Nanobody substitutions against a helix-turn-helix protein

The target is a helix-turn-helix domain-containing protein from the Terrabacteria group.

Target sequence: MSTTMNPEKRRAELAHFLRNRRSRLAPTQVGLPEAGRRRTPGLRREEVATLANVSVTWYTWLEQGRDIKVSVPVLEGIGRCIIVP

Starting nanobody, numbered sequentially along the chain: QVQLVESGGGSVQAGGSLRLSCAASGSISSITTMGWFRQAPGKEREGVAALLTRIGFPYYADSVKGRFTVSLDNAKNTVYLQMNSLKPEDTALYYCAASRELPEYILNEEEYDYWGQGTQVTVSA

Predicted complex (target, then binder):
């Protein structure tokens, strides 16, 4: 029996990873200033979207596991943001 | 045009480990995903693991989850498959594959554009 992964699970696993990674990154780790008091330690979706050069709506859809098109440049932008050197 | 070259195959006893490598060259800037597939004698080729190379996020078949780890060395454009706790049923010809577009079915071979020639892994009891 093949061990295939359906598209909904594929999208959900990526969405979960991105949300978890974003919640564990400090702003200074991605080149953002530690401005003012933050109520939670992670990055906000709008911060990731800005750094990756995508709309907040599009990024939110990605983290919701929606069926959206994901191109190489977008994946690269997200990777630079969430995979700190 | 992308070329993929696998290496690292061999024979080990059950419980052992092997690390497979897949070196990518050519037009690799257009690749979103690299995957590992395997084909045991008399069986259909099946997906084992995949990696979204730009994000570094892996997917695994249930049969290898927890035992196999896929990773990327960006400097060498090389994807690895670390195989631990090997079992005789892991015996197969292992292939590296790459896709330009993000696959809908990430472990389905039909979604992948480029293929290596394969490297043999044999696990004896």
């Amino acid at each position: 029996m093949s061990t295939t992964m359906n598209p909904e699970k594929r999208r959900a696993e990526l969405a979960h990873f991105l949300r978890n990674r974003r919640s564990r990154l400090a702003p200074t780790q991605v080149g953002l200033p530690e401005a003012g008091r933050r109520r939670t330690p992670g990055l906000r979706r709008e911060e990731v979207a800005t750094l990756a050069n995508v709309s907040v709506t599009w990024y939110t859809w990605l983290e919701q596991g929606r069926d959206i098109k994901v191109s190489v440049p977008v994946l690269e932008g997200i990777g630079r943001c969430i995979i700190v050197p | 045009q992308v070329q993929l070259v696998e290496s690292g195959g061999g024979s080990v006893q059950a419980g052992g480990s092997l690390r497979l490598s897949c070196a990518a060259s050519g037009s690799i800037s257009s690749i979103t995903t690299m995957g590992w597939f395997r084909q045991a004698p008399g069986k259909e080729r099946e997906g084992v693991a995949a990696l979204l190379t730009r994000i570094g996020f892996p997917y695994y078949a249930d049969s290898v989850k927890g035992r196999f780890t896929v990773s990327l060395d960006n400097a060498k454009n090389t994807v690895y498959l670390q195989m631990n706790s090997l079992k005789p049923e892991d015996t197969a010809l292992y292939y590296c594959a790459a896709s330009r577009e993000l696959p809908e079915y990430i472990l389905n071979e039909e979604e992948y554009d480029y293929w290596g020639q394969g490297t043999q892994v044999t696990v004896s009891a």

All structures here are predictions, and every binding outcome is computed from them rather than measured.

1. Problem: What happens with asparagine in place of the binder's Ser29 and aspartate in place of Tyr59? Ser29 grazes target Val72, while Tyr59 lies against target Met5, Arg10 and Glu13 and hydrogen-bonds to the Arg10 backbone. Solution: The modelled interface deteriorates, so the starting design remains the parent sequence, on which the next variant is built. The pose shifts and Asp59 sits near Glu13, suggesting charge repulsion on top of lost aromatic packing.

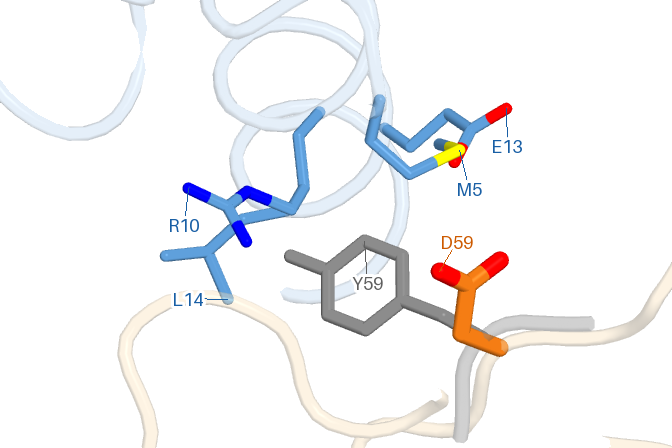
Aspartate in place of Tyr59, with the old side chain gray, the new one orange, and target Met5, Arg10, Glu13 and Leu14 blue. Dashes in these pictures mark polar contacts in a single prediction; the description keeps to bonds found in a majority of the models.

2. Problem: How does the binder fare with serine in place of Arg100 and glycine in place of Glu104? Arg100 brushes target Val72; Glu104 touches target Pro7 and forms salt bridges with Arg10 and Arg11, though near acidic Asp67. Solution: The modelled interface deteriorates sharply. No reliable pose emerges, and losing the salt bridges is a plausible cause.

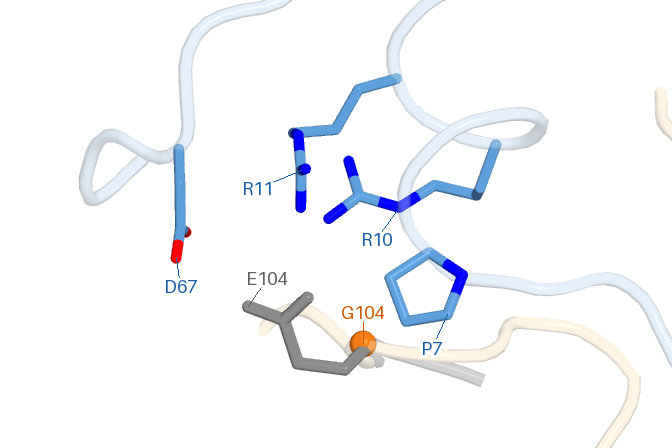
Glycine in place of Glu104, overlaid on the parent pose by target Arg10 and Arg11.

3. Problem: What comes of phenylalanine in place of Ser29, arginine in place of Leu52 and proline in place of Arg100? Leu52 rests on target Leu14, and the others skim target Val72. Solution: There is a large deterioration in the modelled interface. The binder cannot be placed with confidence; a charge beside Leu14 or a proline-constrained CDR3 loop could be responsible.

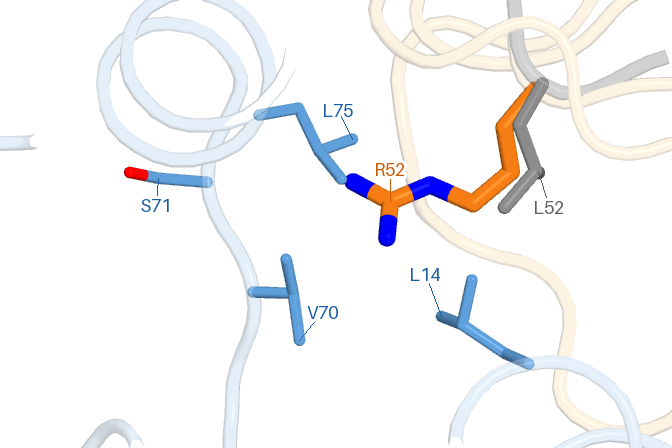
Arginine in place of Leu52, overlaid on the parent pose by target Leu14 and Leu75.

4. Problem: What about leucine in place of Ile55, isoleucine in place of Phe57 and tyrosine in place of Leu107? Phe57 covers target Glu13, Leu14 and Phe17, Ile55 skims the target's hydrophobic patch around Leu75, and Leu107 grazes target Thr3 and Met5. Solution: The modelled interface deteriorates greatly. Without a dependable pose, contacts cannot explain why.

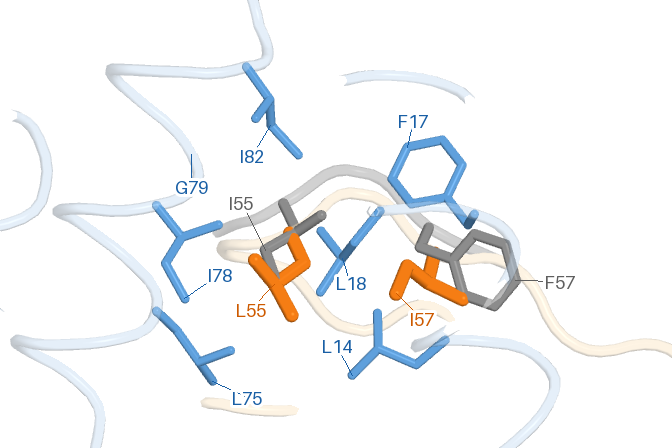
Leucine in place of Ile55 and isoleucine in place of Phe57, overlaid on the parent pose by target Leu14 and Phe17.

5. Problem: Binder Thr32 touches target Val72 and Leu75, while binder Arg54 leans on Leu75 and pairs with target Glu76. What follows from isoleucine in place of Thr32 and lysine in place of Arg54? Solution: The modelled interface improves, and both substitutions enter the parent sequence. Lys54 preserves the salt bridge, and Ile32 adds target Ser71 to its contacts. Isoleucine probably suits this largely nonpolar surface, though neither change is tested alone.

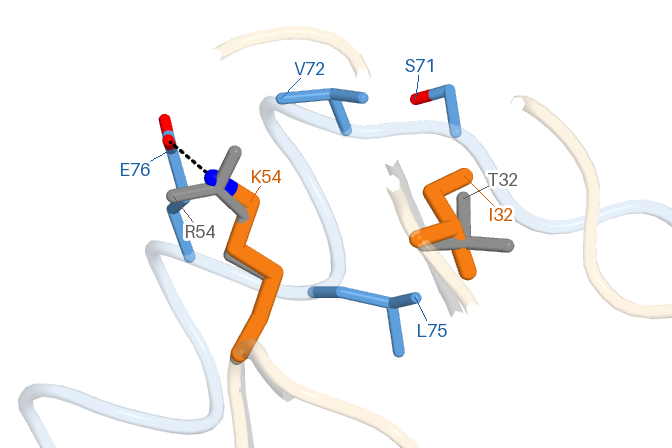
Isoleucine in place of Thr32 and lysine in place of Arg54, by target Val72, Leu75 and Glu76.

6. Problem: What results from methionine in place of Leu52, leucine in place of Ile55 and aspartate in place of Tyr59? On the target, Leu52 meets Leu14, Ile55 skims the hydrophobic patch, and Tyr59 spans Met5, Arg10 and Glu13. Solution: The modelled interface deteriorates severely. In a shifted pose, Met52 and Leu55 both reach target Leu75. Asp59 pairs with Arg10 but again lies near Glu13, so a salt bridge seems a poor exchange for the ring.

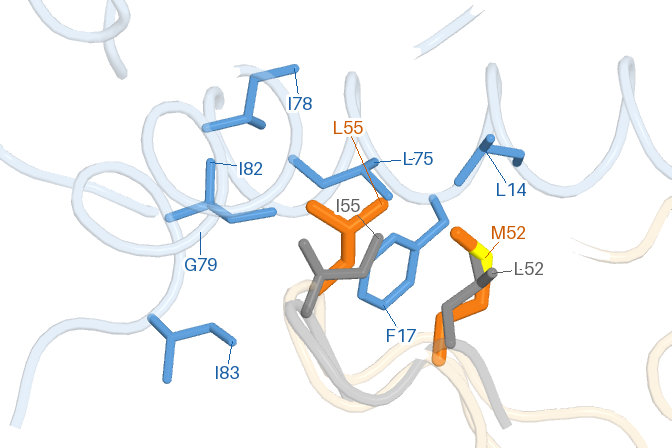
Methionine in place of Leu52 and leucine in place of Ile55, by target Leu14, Leu75 and Ile78.

7. Problem: What is the effect of serine in place of Phe57 and leucine in place of Glu104? The ring covers target Glu13, Leu14 and Phe17, and the acid pairs with target Arg10 and Arg11. Solution: The modelled interface deteriorates steeply. The pose is uncertain, plausibly because hydrophobic packing and charge pairing are removed together.

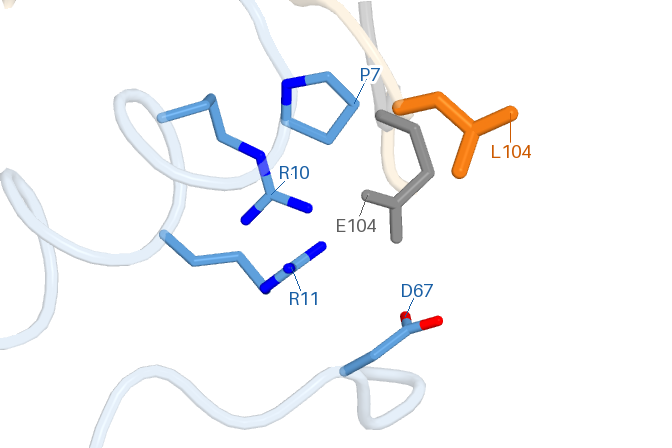
Leucine in place of Glu104, overlaid on the parent pose by target Arg10 and Arg11.

8. Problem: How does a variant do with tyrosine in place of Phe57 and arginine in place of both Tyr59 and Leu102? The two rings line the target helix around Glu13, and Leu102 touches target Arg10 and Val70. Solution: Its modelled interface deteriorates greatly. No trustworthy pose is found, but two new positive charges near Arg10 may be repelled.

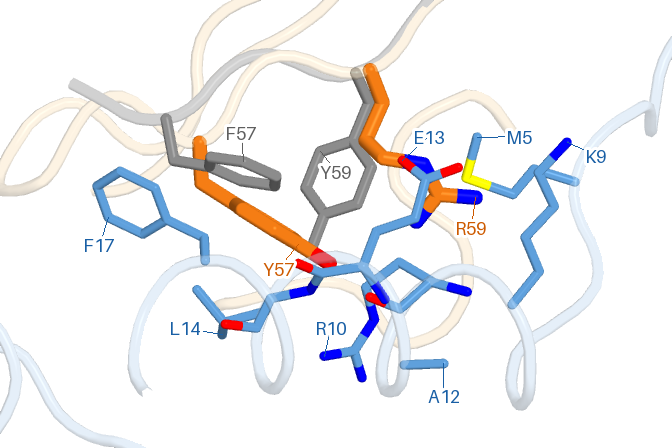
Tyrosine in place of Phe57 and arginine in place of Tyr59, overlaid on the parent pose by target Arg10 and Phe17.

9. Problem: Binder Leu107 brushes target Thr4 and Met5, and binder Asn108 rests on target Thr3. What happens with histidine in place of Leu107 and leucine in place of Asn108? Solution: The modelled interface deteriorates. His107 settles against Thr4 and Met5, but Leu108 has no lasting contact, and binder Tyr59 loses its packing and hydrogen bond with target Arg10. Those losses probably outweigh the gain.

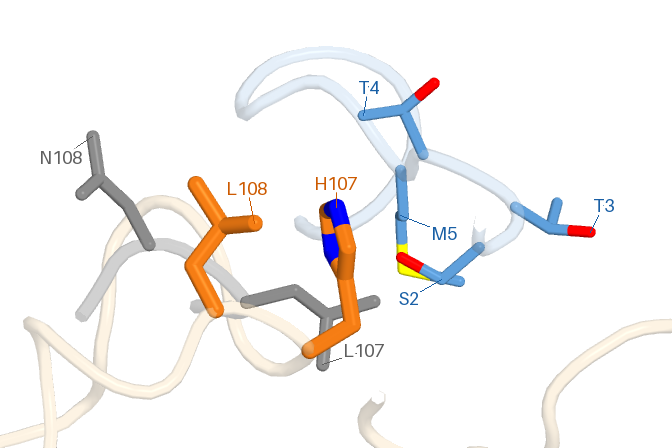
Histidine in place of Leu107 and leucine in place of Asn108, by target Thr3, Thr4 and Met5.

10. Problem: What about leucine in place of Gly56, which has no stable contact, and phenylalanine in place of Leu107, which brushes target Thr4 and Met5? Solution: The modelled interface improves, and the parent sequence takes both. Leu56 reaches target Ile83 and binder Ile55 gains target Ile78, while Phe107 only grazes Met5. Wider hydrophobic coverage is a likely reason, although the two effects cannot be separated.

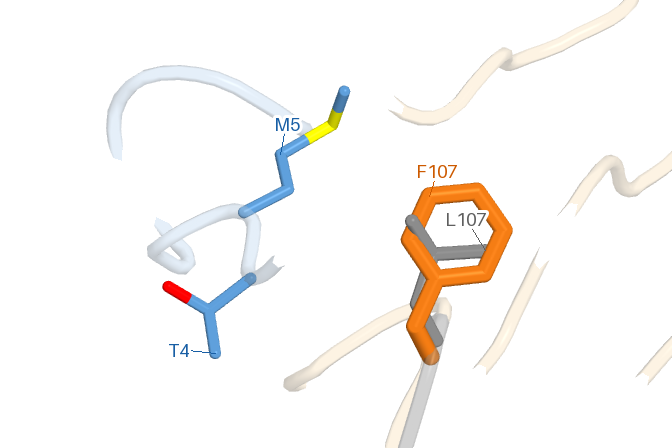
Phenylalanine in place of Leu107, by target Thr4 and Met5.

11. Problem: What comes of leucine in place of Phe57 and glutamine in place of Glu101? Phe57 covers target Glu13, Leu14 and Phe17, and Glu101 pairs with target Lys69. Solution: The modelled interface holds roughly steady, and the parent sequence stays. Leu57 retains Leu14 and Phe17, suggesting that a ring is not essential here. Gln101 loses the salt bridge at little apparent cost.

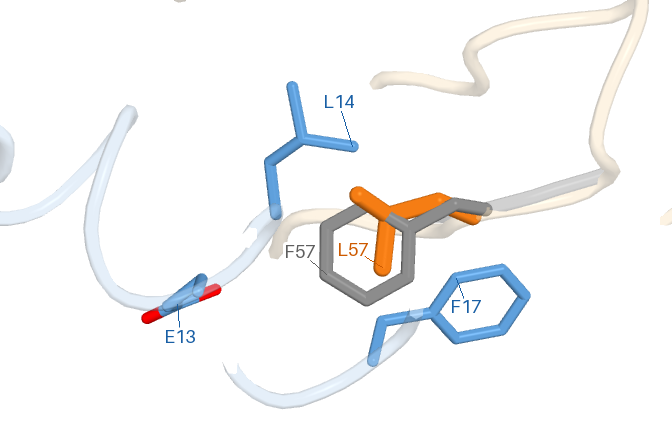
Leucine in place of Phe57, by target Glu13, Leu14 and Phe17.

12. Problem: What follows from valine in place of Ile55 and phenylalanine in place of Tyr105? Ile55 contacts target Phe17, Leu75 and Ile78; Tyr105 contacts target Asn6 and Pro7. Solution: The modelled interface is about unchanged, and neither is kept. Val55 trades Phe17 for target Ile83 and Phe105 stays on Pro7, so similar nonpolar packing seems sufficient.

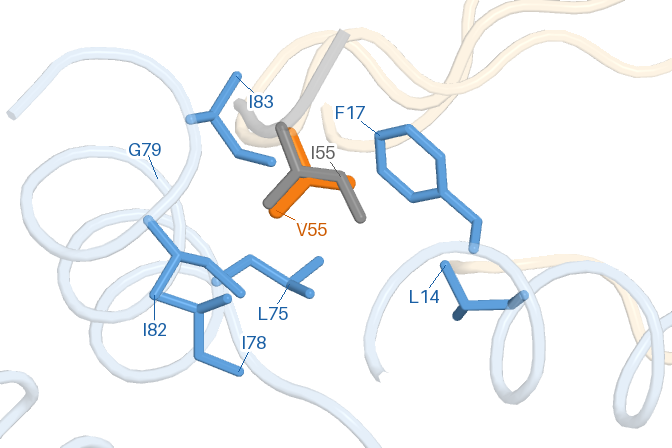
Valine in place of Ile55, by target Phe17, Leu75, Ile78 and Ile83.

13. Problem: How does the binder respond to tryptophan in place of Glu101, the partner of target Lys69, and isoleucine in place of Tyr105, which lies on target Asn6 and Pro7? Solution: The modelled interface deteriorates. Trp101 finds no consistent partner, and Ile105 touches target Thr3 and Pro7. Since variant 11 tolerates losing the salt bridge, tryptophan's bulk or the missing ring at 105 is the likelier cause.

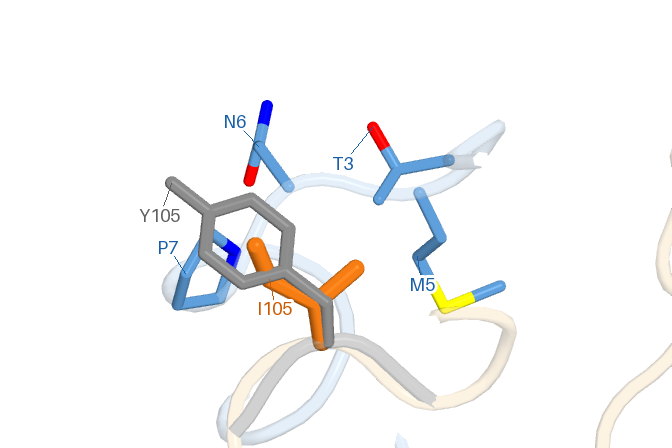
Isoleucine in place of Tyr105, by target Thr3, Asn6 and Pro7.

14. Problem: What results from glycine in place of Ser29 and methionine in place of Ile32? Ser29 skims target Val72 and Glu76, while Ile32 sits against target Ser71, Val72 and Leu75. Solution: Little changes in the modelled interface, and the parent sequence stands. Both positions keep their contacts, suggesting that either hydrophobic side chain serves at 32.

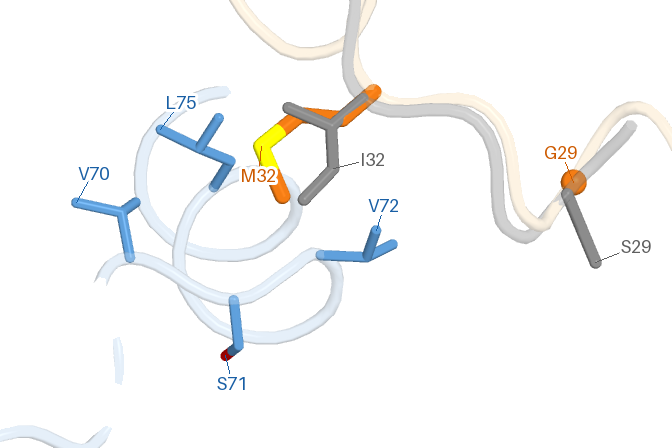
Glycine in place of Ser29 and methionine in place of Ile32, by target Ser71, Val72 and Leu75.

15. Problem: What happens with isoleucine in place of Leu52, alanine in place of Pro58 and aspartate in place of Glu104? Leu52 touches target Leu14, Pro58 has no regular contact, and Glu104 pairs with target Arg10 and Arg11. Solution: The modelled interface improves, and all three join the parent sequence. Ile52 spans target Leu14 and Leu75, Ala58 stays out of contact, and Asp104 keeps only the Arg10 bridge. Better packing at 52 or a freer backbone at 58 may contribute.

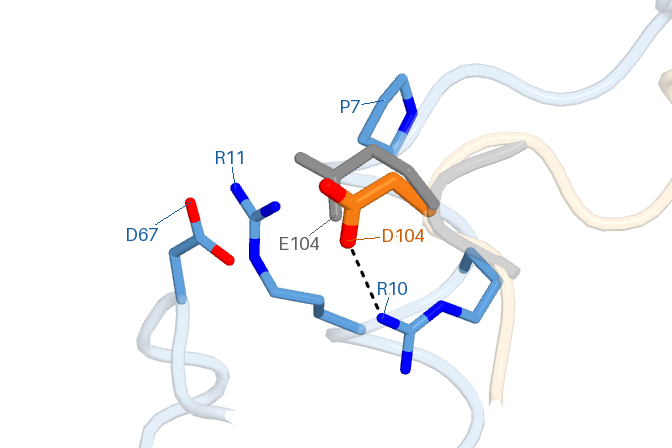
Aspartate in place of Glu104, by target Pro7, Arg10, Arg11 and Asp67.

16. Problem: What about glycine in place of Ser29, phenylalanine in place of Leu102 and threonine in place of Ile106? On the target, Ser29 grazes Val72, Leu102 meets Arg10 and Val70, and Ile106 meets Met5 and Arg10. Solution: The modelled interface deteriorates. The binder shifts, with Phe102 on target Lys69, Val70 and Leu75 and Thr106 just brushing target Pro7. Both leave Arg10, which may explain the decline.

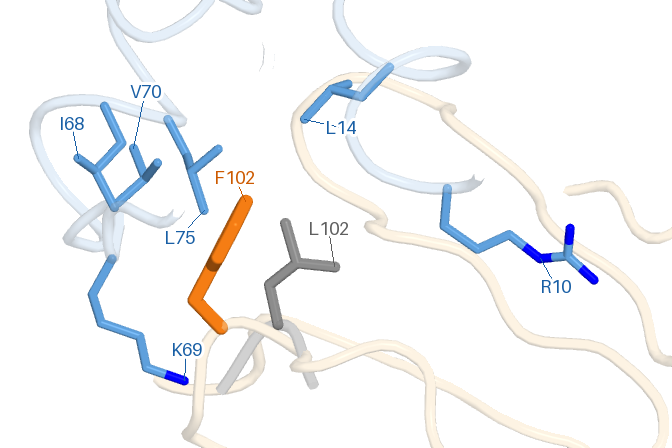
Phenylalanine in place of Leu102, by target Arg10, Lys69, Val70 and Leu75.

17. Problem: What is the effect of tyrosine in place of Phe57, isoleucine in place of Asp104 and glutamine in place of Phe107? Their respective target partners include Leu14, Arg10 and Met5. Solution: The modelled interface deteriorates sharply. The pose moves, and none of the new residues holds a contact. As in variants 2 and 7, losing the acid at 104 is a suspect.

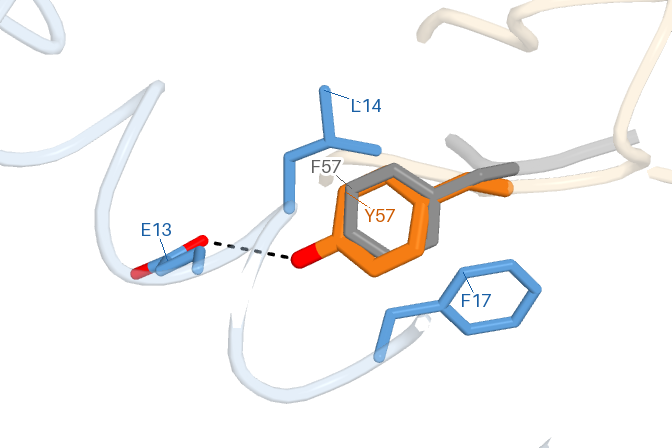
Tyrosine in place of Phe57, by target Glu13, Leu14 and Phe17.

18. Problem: Binder Phe107 now rests on target Met5, and binder Asn108 grazes target Thr3. What comes of leucine in place of Phe107 and aspartate in place of Asn108? Solution: The modelled interface deteriorates. Leu107 keeps Met5, but Asp108 has no stable partner. As in variant 9, binder Tyr59 loses its hydrogen bond to target Arg10, hinting that Asn108 supports the interface indirectly.

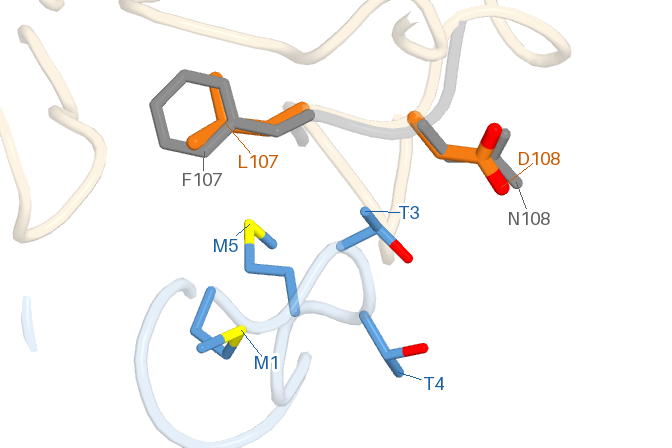
Leucine in place of Phe107 and aspartate in place of Asn108, by target Thr3 and Met5.

19. Problem: How does a variant fare with glutamate in place of Phe57, tyrosine in place of Leu102 and leucine in place of Phe107? On the target, Phe57 covers Glu13, Leu14 and Phe17, Leu102 meets Arg10 and Val70, and Phe107 meets Met5. Solution: The modelled interface deteriorates severely. Glu57 lies on Leu14 and Phe17 and hydrogen-bonds to the Leu14 backbone, while Leu107 keeps Met5. Tyr102 reaches target Leu14 and Leu75, which binder Ile52 and Ile32 respectively lose. Crowding and a charge on a nonpolar surface are plausible causes.

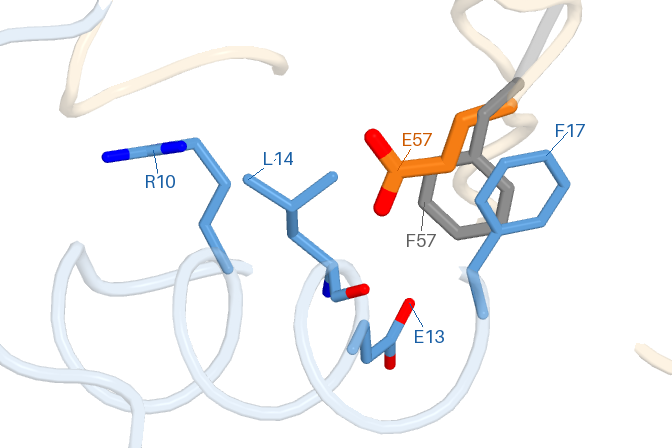
Glutamate in place of Phe57, by target Glu13, Leu14 and Phe17.

Variant 15 is the best design, with a confidently modelled interface that is greatly improved over the start. It carries Ile32, Ile52, Lys54, Leu56, Ala58, Asp104 and Phe107.

Final sequence: QVQLVESGGGSVQAGGSLRLSCAASGSISSIITMGWFRQAPGKEREGVAALITKILFAYYADSVKGRFTVSLDNAKNTVYLQMNSLKPEDTALYYCAASRELPDYIFNEEEYDYWGQGTQVTVSA

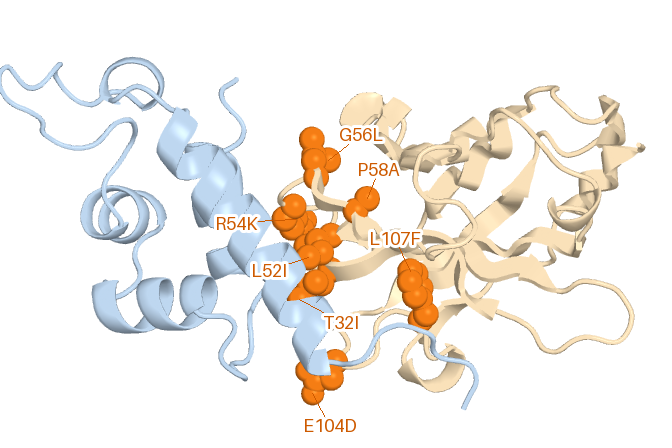
The final complex, with the target pale blue, the binder pale orange and side chains that differ from the start as orange spheres.

The predictions favor hydrophobic side chains at binder positions 32, 52, 55, 56 and 57, covering target Leu14, Phe17, Val72, Leu75, Ile78 and Ile83, with a positive residue at 54 facing target Glu76. Around target Arg10, they favor tyrosine at 59, aliphatic residues at 102 and 106, a backbone hydrogen bond from Pro103, and an acid at 104. Rings at 105 and 107 suit target Pro7 and Met5, and asparagine appears worth keeping at 108.

They disfavor charges at 52, 57 or 59, polar groups at 57, larger residues at 102, and removal of the acid at 104. Because every variant combines substitutions, each of these preferences remains an inference.